Designing a nanobody against a cold shock domain

How does a protein loop grip a surface where exposed aromatic rings lie among charged side chains? Covering the rings shields them from water, but it also brings the loop close to charges of both signs. That is the problem posed by this target, a cold shock domain-containing protein. All structures and outcomes here are computed, not measured, and may be mistaken.

The target sequence is: MKGTVKFFNEMKGFGFIAAEDGKEYFVHQSDLEEGLRLSEDDTVVFDVEEGDRGPKATNVKKDDSAE

The starting nanobody, numbered sequentially along its chain, is: QVQLVESGGGSVQAGGSLRLSCAASGNTLRHMILGWFRQAPGKEREGVAALLTSSGSTYYADSVKGRFTVSLDNAKNTVYLQMNSLKPEDTALYYCAAGRYDLEGGWYYEEVYDYWGQGTQVTVSA

A model of the two together, with the target as the first chain:
Amino acid sequence: MKGTVKFFNEMKGFGFIAAEDGKEYFVHQSDLEEGLRLSEDDTVVFDVEEGDRGPKATNVKKDDSAE
Amino acid sequence: QVQLVESGGGSVQAGGSLRLSCAASGNTLRHMILGWFRQAPGKEREGVAALLTSSGSTYYADSVKGRFTVSLDNAKNTVYLQMNSLKPEDTALYYCAAGRYDLEGGWYYEEVYDYWGQGTQVTVSA
């Protein structure tokens, strides 16, 4: 699934992704690709998992359509 | 800074009602998420209800939908949780929480909330 980073709070280690399905997904820093830092408006790809506390983004990677 | 003080807890018979209050002191509650969480003995703390101050949108755990109502009195900076048709399963320590992010998709996650109250006990007897 693709989405755009709404924000990421490095101090608290979480953020939110505005996904292509029109929903917002919680992302914890532990679910980011190693070494990845997210900023507002970054384009990402991720999986959706049902966590014990609701849905979340996992396996989060930057969309590498970079130029 | 925001300080949160819960009140209104107590003991009630099953089928009864209670209203919890969460008085916020400090700055205003604009552009915040306001949530209620609960923790029963020996269980993990879980999200119960939340309100987004910007839109007035409310969210509820499936276990409380139709029975609990979260609301905000902006004039008093006070968040309420009206709990109707109470069940013994609702027995828990109830916490008020506030976060600086207006986030519907994250209302259930404790990480979203920056400020927490001390908790107020609700006991529902069969």

Each mutant is built from and compared with the current lead, initially this starting design. Substitutions are always in the binder, in its CDR3 loop unless stated otherwise.

What happens with Y109W and Y113E? The starting design cannot be placed reliably on the target, so none of its residues has known contacts. The mutant is predicted to bind worse. It too lacks a reliable placement, so neither the larger ring nor the new acid can be blamed.

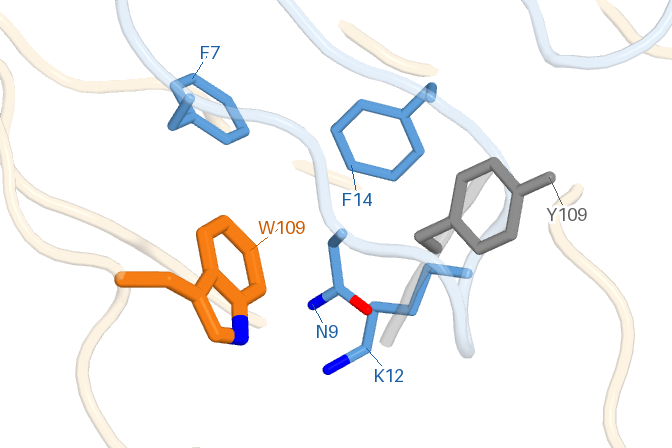
Y109W near target F7, N9, K12 and F14, with the old binder laid onto the new pose; in close-ups the old side chain is gray, the new one orange and target residues blue. Here and below, any dashes link polar atoms that lie close in one sampled model; the discussion ignores those that don't recur across predictions.

What about moving charges and rings around with E104R, Y108D, E111F and Y113W? The calculation disfavors this set, and no dependable binding geometry emerges to explain why.

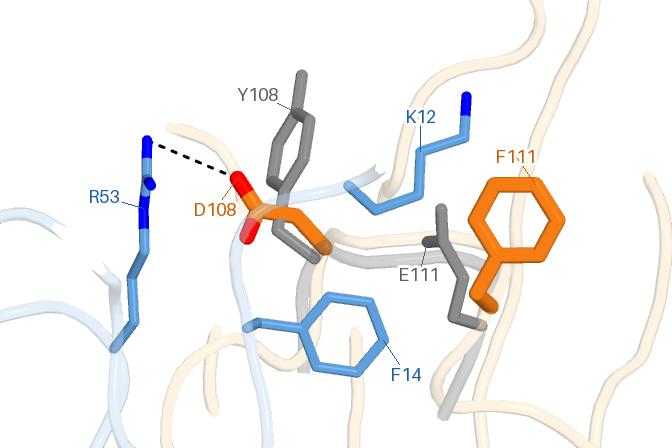
E111F and Y108D near target K12, F14 and R53, with the old binder laid onto the new pose.

How do two arginines, G106R and Y113R, fare in place of a flexible glycine and an aromatic ring? The mutant is inferior by the score. Where the added positive charges would sit is uncertain.

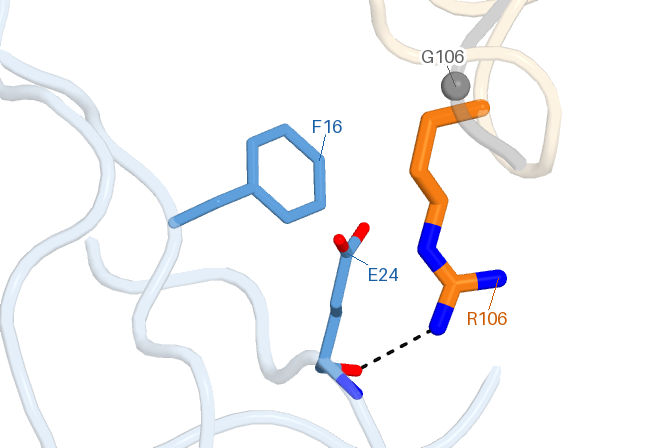
G106R near target F16 and E24, with the old binder laid onto the new pose.

What follows from D102R, Y108L, E111P and V112L, which remove two acids and a ring and add a rigid proline? Predicted binding is worse, again with no trustworthy contacts to interpret.

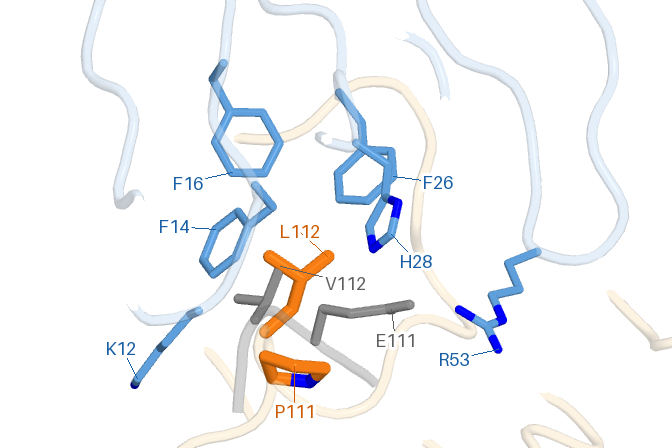
E111P and V112L near target K12, F14, F16, F26, H28 and R53.

What if three tyrosines are replaced through Y101V, Y108F and Y109F, alongside G106R? The calculation disfavors the mutant. Shedding these hydroxyls in this combination leaves the binder's position unresolved.

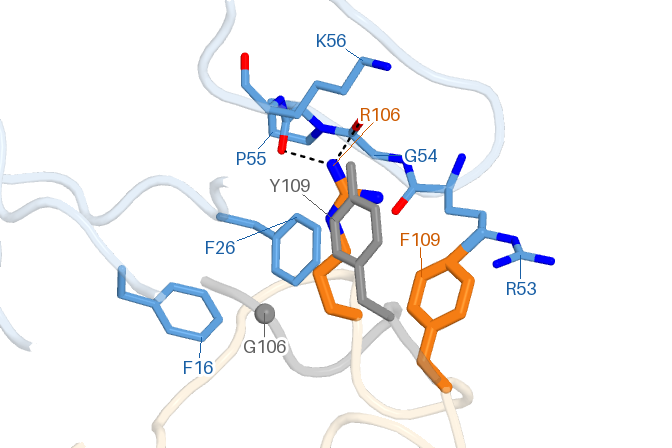
Y109F and G106R near target F16, F26 and R53 to K56.

How does the loop respond to L103S, G105A, Y108F and Y109R? Predicted binding is about the same, and the starting design remains the current lead. The placement is still uncertain, and the substitutions could be neutral or could offset one another.

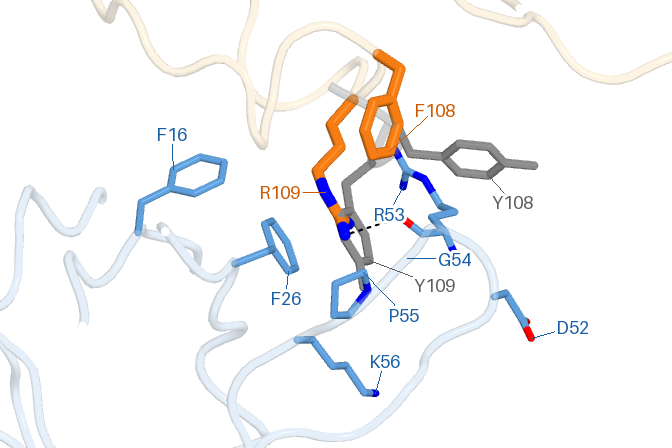
Y109R and Y108F near target F16, F26 and D52 to K56.

And if L103S and G105A come with H31N and I33L in CDR1? The modelled interface improves, and this mutant becomes the current lead, now with a well-defined position. Binder S103 lies against target F16 and hydrogen-bonds to target E24, while binder A105 nestles against target F16, E24 and Y25. Small side chains plausibly suit this spot, where a ring adjoins an acid. The two CDR1 residues make no lasting contact, though an indirect contribution cannot be excluded.

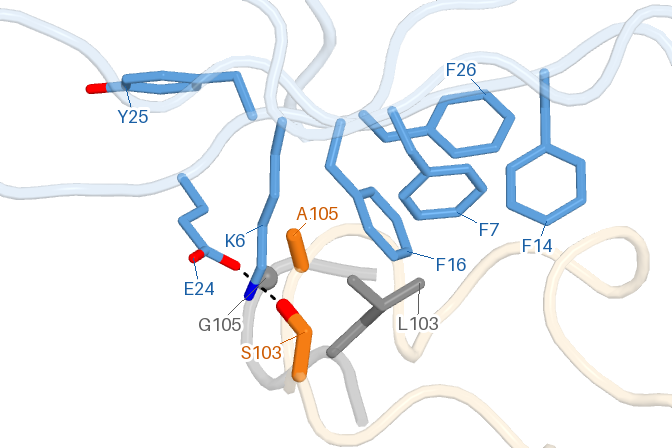
L103S and G105A near target K6, F7, F14, F16, E24, Y25 and F26.

What do S103G, A105S, Y108F and Y109R do? Besides altering those two small residues, they replace Y108, which touches target R53, G54 and P55, and Y109, which touches target F26, R53 and K56. Both tyrosines also hydrogen-bond to the target backbone. The mutant is predicted to bind worse and loses its defined position, perhaps because several hydrogen-bonding groups go at once.

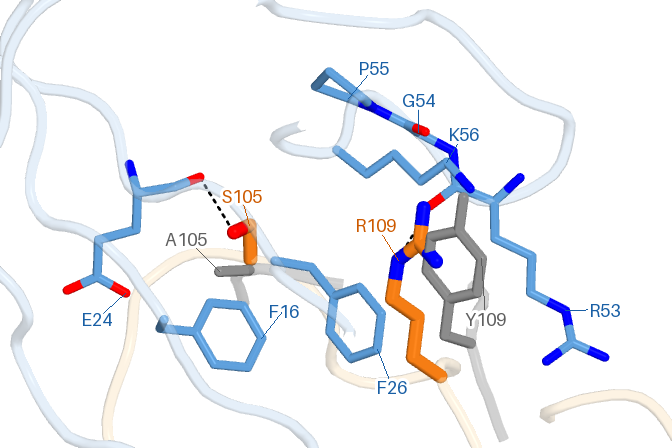
Y109R and A105S near target F16, E24, F26 and R53 to K56.

What comes of S103K and D114S? In the current lead, S103 bonds to target E24 and D114 forms a salt bridge with target K12. The modelled interface deteriorates, leaving no reliable placement. Lysine could in principle pair with E24 but may be too long here, and removing the partner of K12 may also cost.

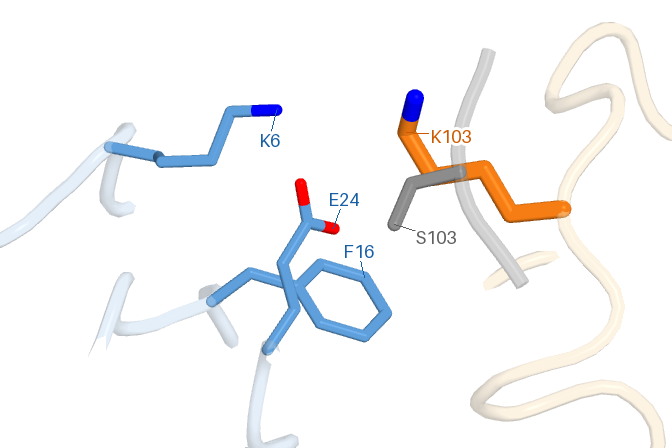
S103K near target K6, F16 and E24.

How do L52I and T53A in CDR2 fare together with W107L and Y108F? Of the old residues, only Y108 steadily touches the target, along R53 to P55, with a hydrogen bond to the P55 backbone. The calculation favors the mutant, and all four substitutions are carried forward. F108 retains only the contact with target R53, and the other three still make no steady contact. The bond to P55 thus appears dispensable, but the contacts do not explain the gain.

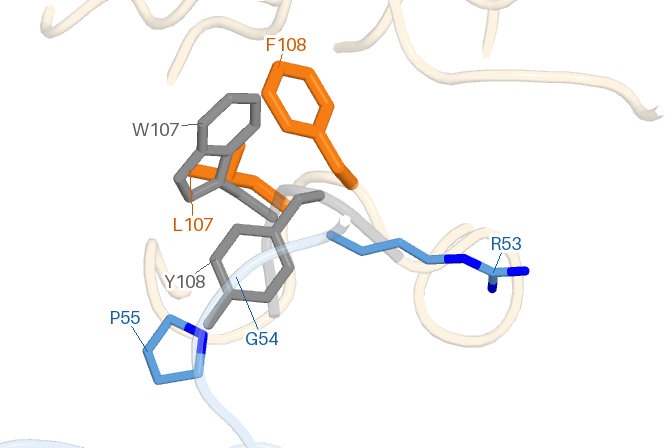
Y108F and W107L near target R53, G54 and P55.

What is the effect of S103I, A105S, G106A and E110L? S103 and A105 sit against target F16 and E24, G106 grazes target F16 and F26, and E110 has no steady partner. The mutant is inferior by the score and cannot be placed with confidence. Isoleucine cannot reproduce the serine's side-chain hydrogen bond, and added bulk may crowd this stretch.

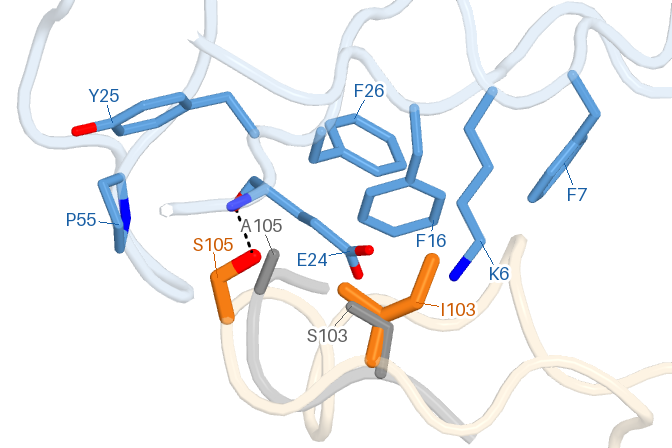
A105S and S103I near target K6, F7, F16, E24, Y25, F26 and P55.

What about D102H and E104L, which replace two acids that have no steady target contact? The modelled interface improves greatly, making this the current lead. H102 rests against target F7, F14 and F16 and makes a backbone hydrogen bond to target K6, while L104 remains unengaged. Elsewhere, binder Y109 gains packing against target G54, binder Y101 leaves target F7, and binder V112 leaves target F16 and F26. A flat histidine ring probably suits the phenylalanine cluster better than a strongly hydrated carboxylate, although E104L may share the credit.

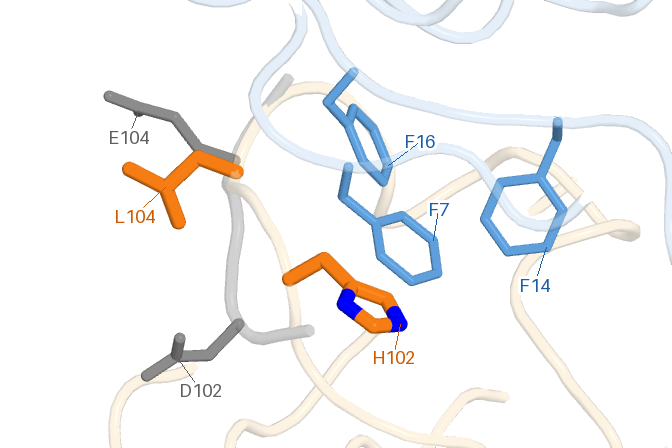
D102H and E104L with target F7, F14 and F16.

What happens with S103D and E111Y? S103 bonds to target E24, while E111 lies across target F14, F26 and H28 and makes a backbone hydrogen bond to target K12. Predicted binding is far worse. Y111 keeps those contacts and adds a hydrogen bond to H28, and binder D103 and E110 form salt bridges with target K6 and R53, respectively. However, D103 sits close to the like charge of target E24, and binder A105 loses touch with E24. Repulsion may outweigh the new bonds, though the tyrosine's effect is not isolated.

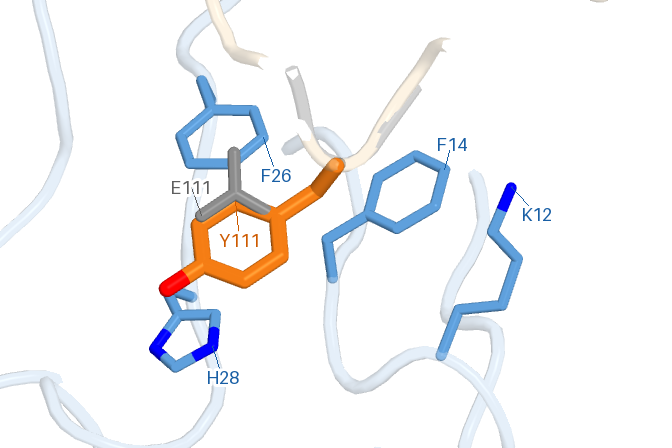
E111Y near target K12, F14, F26 and H28.

How do G106P and Y109D compare with the current lead? G106 just brushes target F16, and Y109 touches target F26, R53 and G54, bonding to the G54 backbone. The calculation strongly disfavors the pair, and the placement becomes uncertain. Aspartate probably cannot replace the ring's broad packing, and proline may distort the loop.

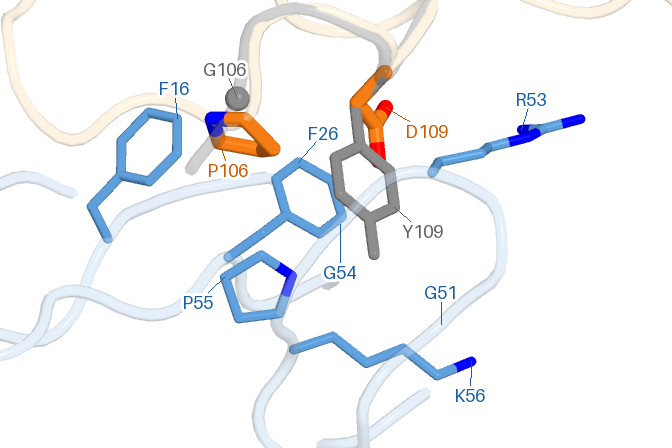
Y109D and G106P near target F16, F26, G51 and R53 to K56, with the mutant laid onto the earlier pose.

What if H102I and Y109S replace the rings facing the target's phenylalanine cluster and its F26 and R53? The modelled interface deteriorates sharply, with no dependable geometry left. Losing two flat contact surfaces is a likely cause, but their shares cannot be separated.

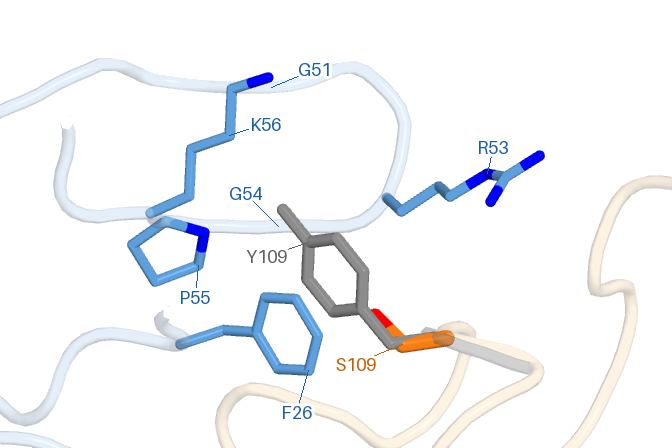
Y109S near target F26, G51 and R53 to K56, with the mutant laid onto the earlier pose.

Where do S103D, A105D, G106A and V112I lead? The first three positions lie by target F16, with 103 and 105 also touching target E24, and V112 rests on target F14. The mutant is far inferior by the score and has no reliable placement. Two new acids beside E24 would plausibly be repelled.

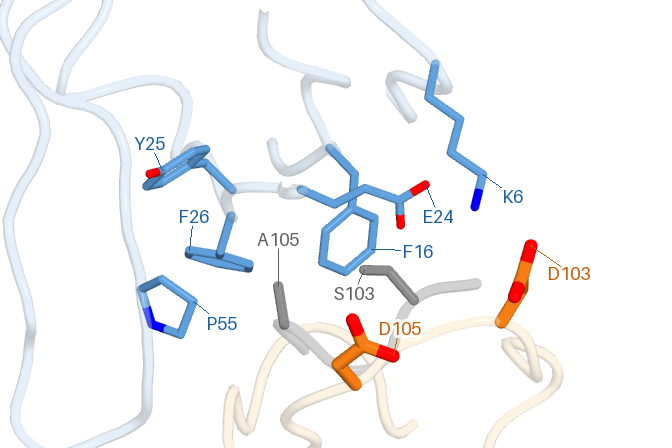
A105D and S103D near target K6, F16, E24, Y25, F26 and P55, with the mutant laid onto the earlier pose.

What do H102N and V112A change? H102 covers target F7, F14 and F16, and V112 also meets F14. This mutant is predicted to bind much worse. N102 makes no lasting contact, and A112 only skims F14 and F16, suggesting that the smaller side chains leave the aromatic patch poorly covered.

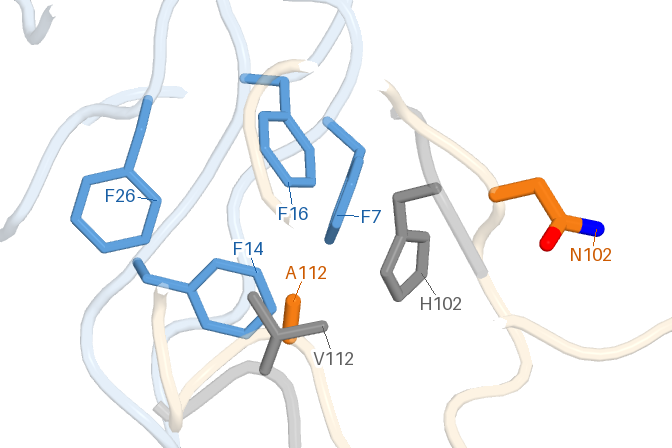
H102N and V112A near target F7, F14, F16 and F26.

How about S103G, A105S, G106A and E110L? S103 and A105 contact target F16 and E24, G106 lightly touches F16, and E110 is unengaged. The calculation heavily disfavors the set, and the binder's position is no longer clear. Losing the serine's bond to E24 and relocating a flexible glycine may unsettle the loop.

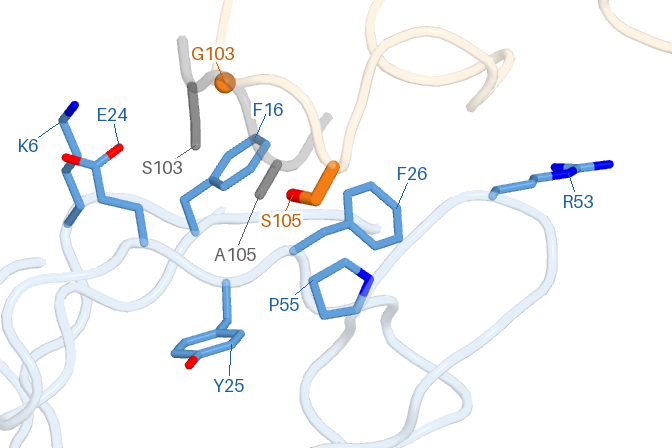
A105S and S103G near target K6, F16, E24, Y25, F26, R53 and P55.

What results from R100E, H102Y, Y109R and E110R? R100 and E110 have no steady partners, H102 covers the phenylalanine cluster, and Y109 meets target F26, R53 and G54. The modelled interface deteriorates. Y102 preserves the histidine's contacts, E100 stays unengaged, and R109 still reaches F26 and the target backbone. But R109 and R110 both bring positive charge near target R53, a plausible penalty. Binder A105 also loses target E24, and binder E111 loses target K12 and H28.

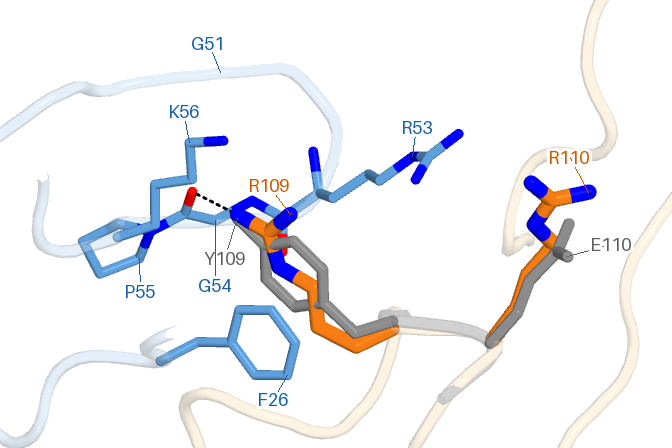
Y109R and E110R near target F26, G51 and R53 to K56.

The best design overall is the one that gains D102H and E104L, on top of H31N, I33L, L52I, T53A, L103S, G105A, W107L and Y108F. It is predicted to bind far better than the start, with a confidently modelled interface.

Its sequence is: QVQLVESGGGSVQAGGSLRLSCAASGNTLRNMLLGWFRQAPGKEREGVAALIASSGSTYYADSVKGRFTVSLDNAKNTVYLQMNSLKPEDTALYYCAAGRYHSLAGLFYEEVYDYWGQGTQVTVSA

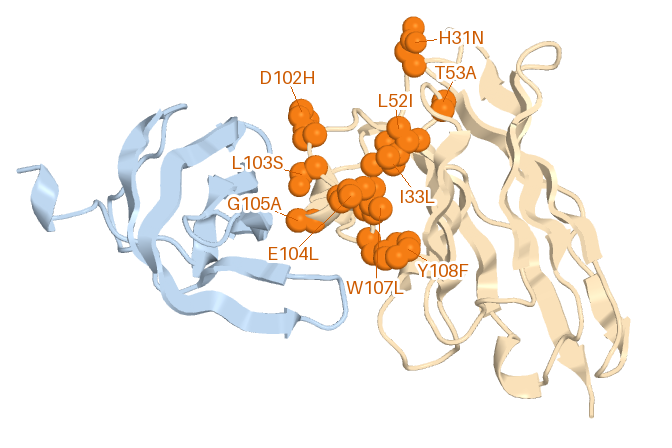
The whole final complex, with the target pale blue, the binder pale orange and side chains that differ from the start as orange spheres.

So what does this target want from a binder? The predictions favor a CDR3 that covers the exposed phenylalanines while respecting the charges around them. They favor a flat ring such as histidine at binder position 102, over target F7, F14 and F16, and small residues beside target F16 and E24: a hydrogen-bonding serine at 103 and alanine at 105, followed by glycine at 106. Binder F108 and Y109 lay their rings against target R53, with Y109 also reaching target F26 and the G54 backbone. Binder E111 and V112 cover target F14, while backbone hydrogen bonds from binder E111 and Y113 and a salt bridge from D114 hold target K12.

The predictions disfavor acids next to target E24, arginines next to target R53, bulky residues or glycine at 103, and loss of the rings at 102 and 109. Because every mutant combines substitutions, each of these preferences is an inference from groups of changes.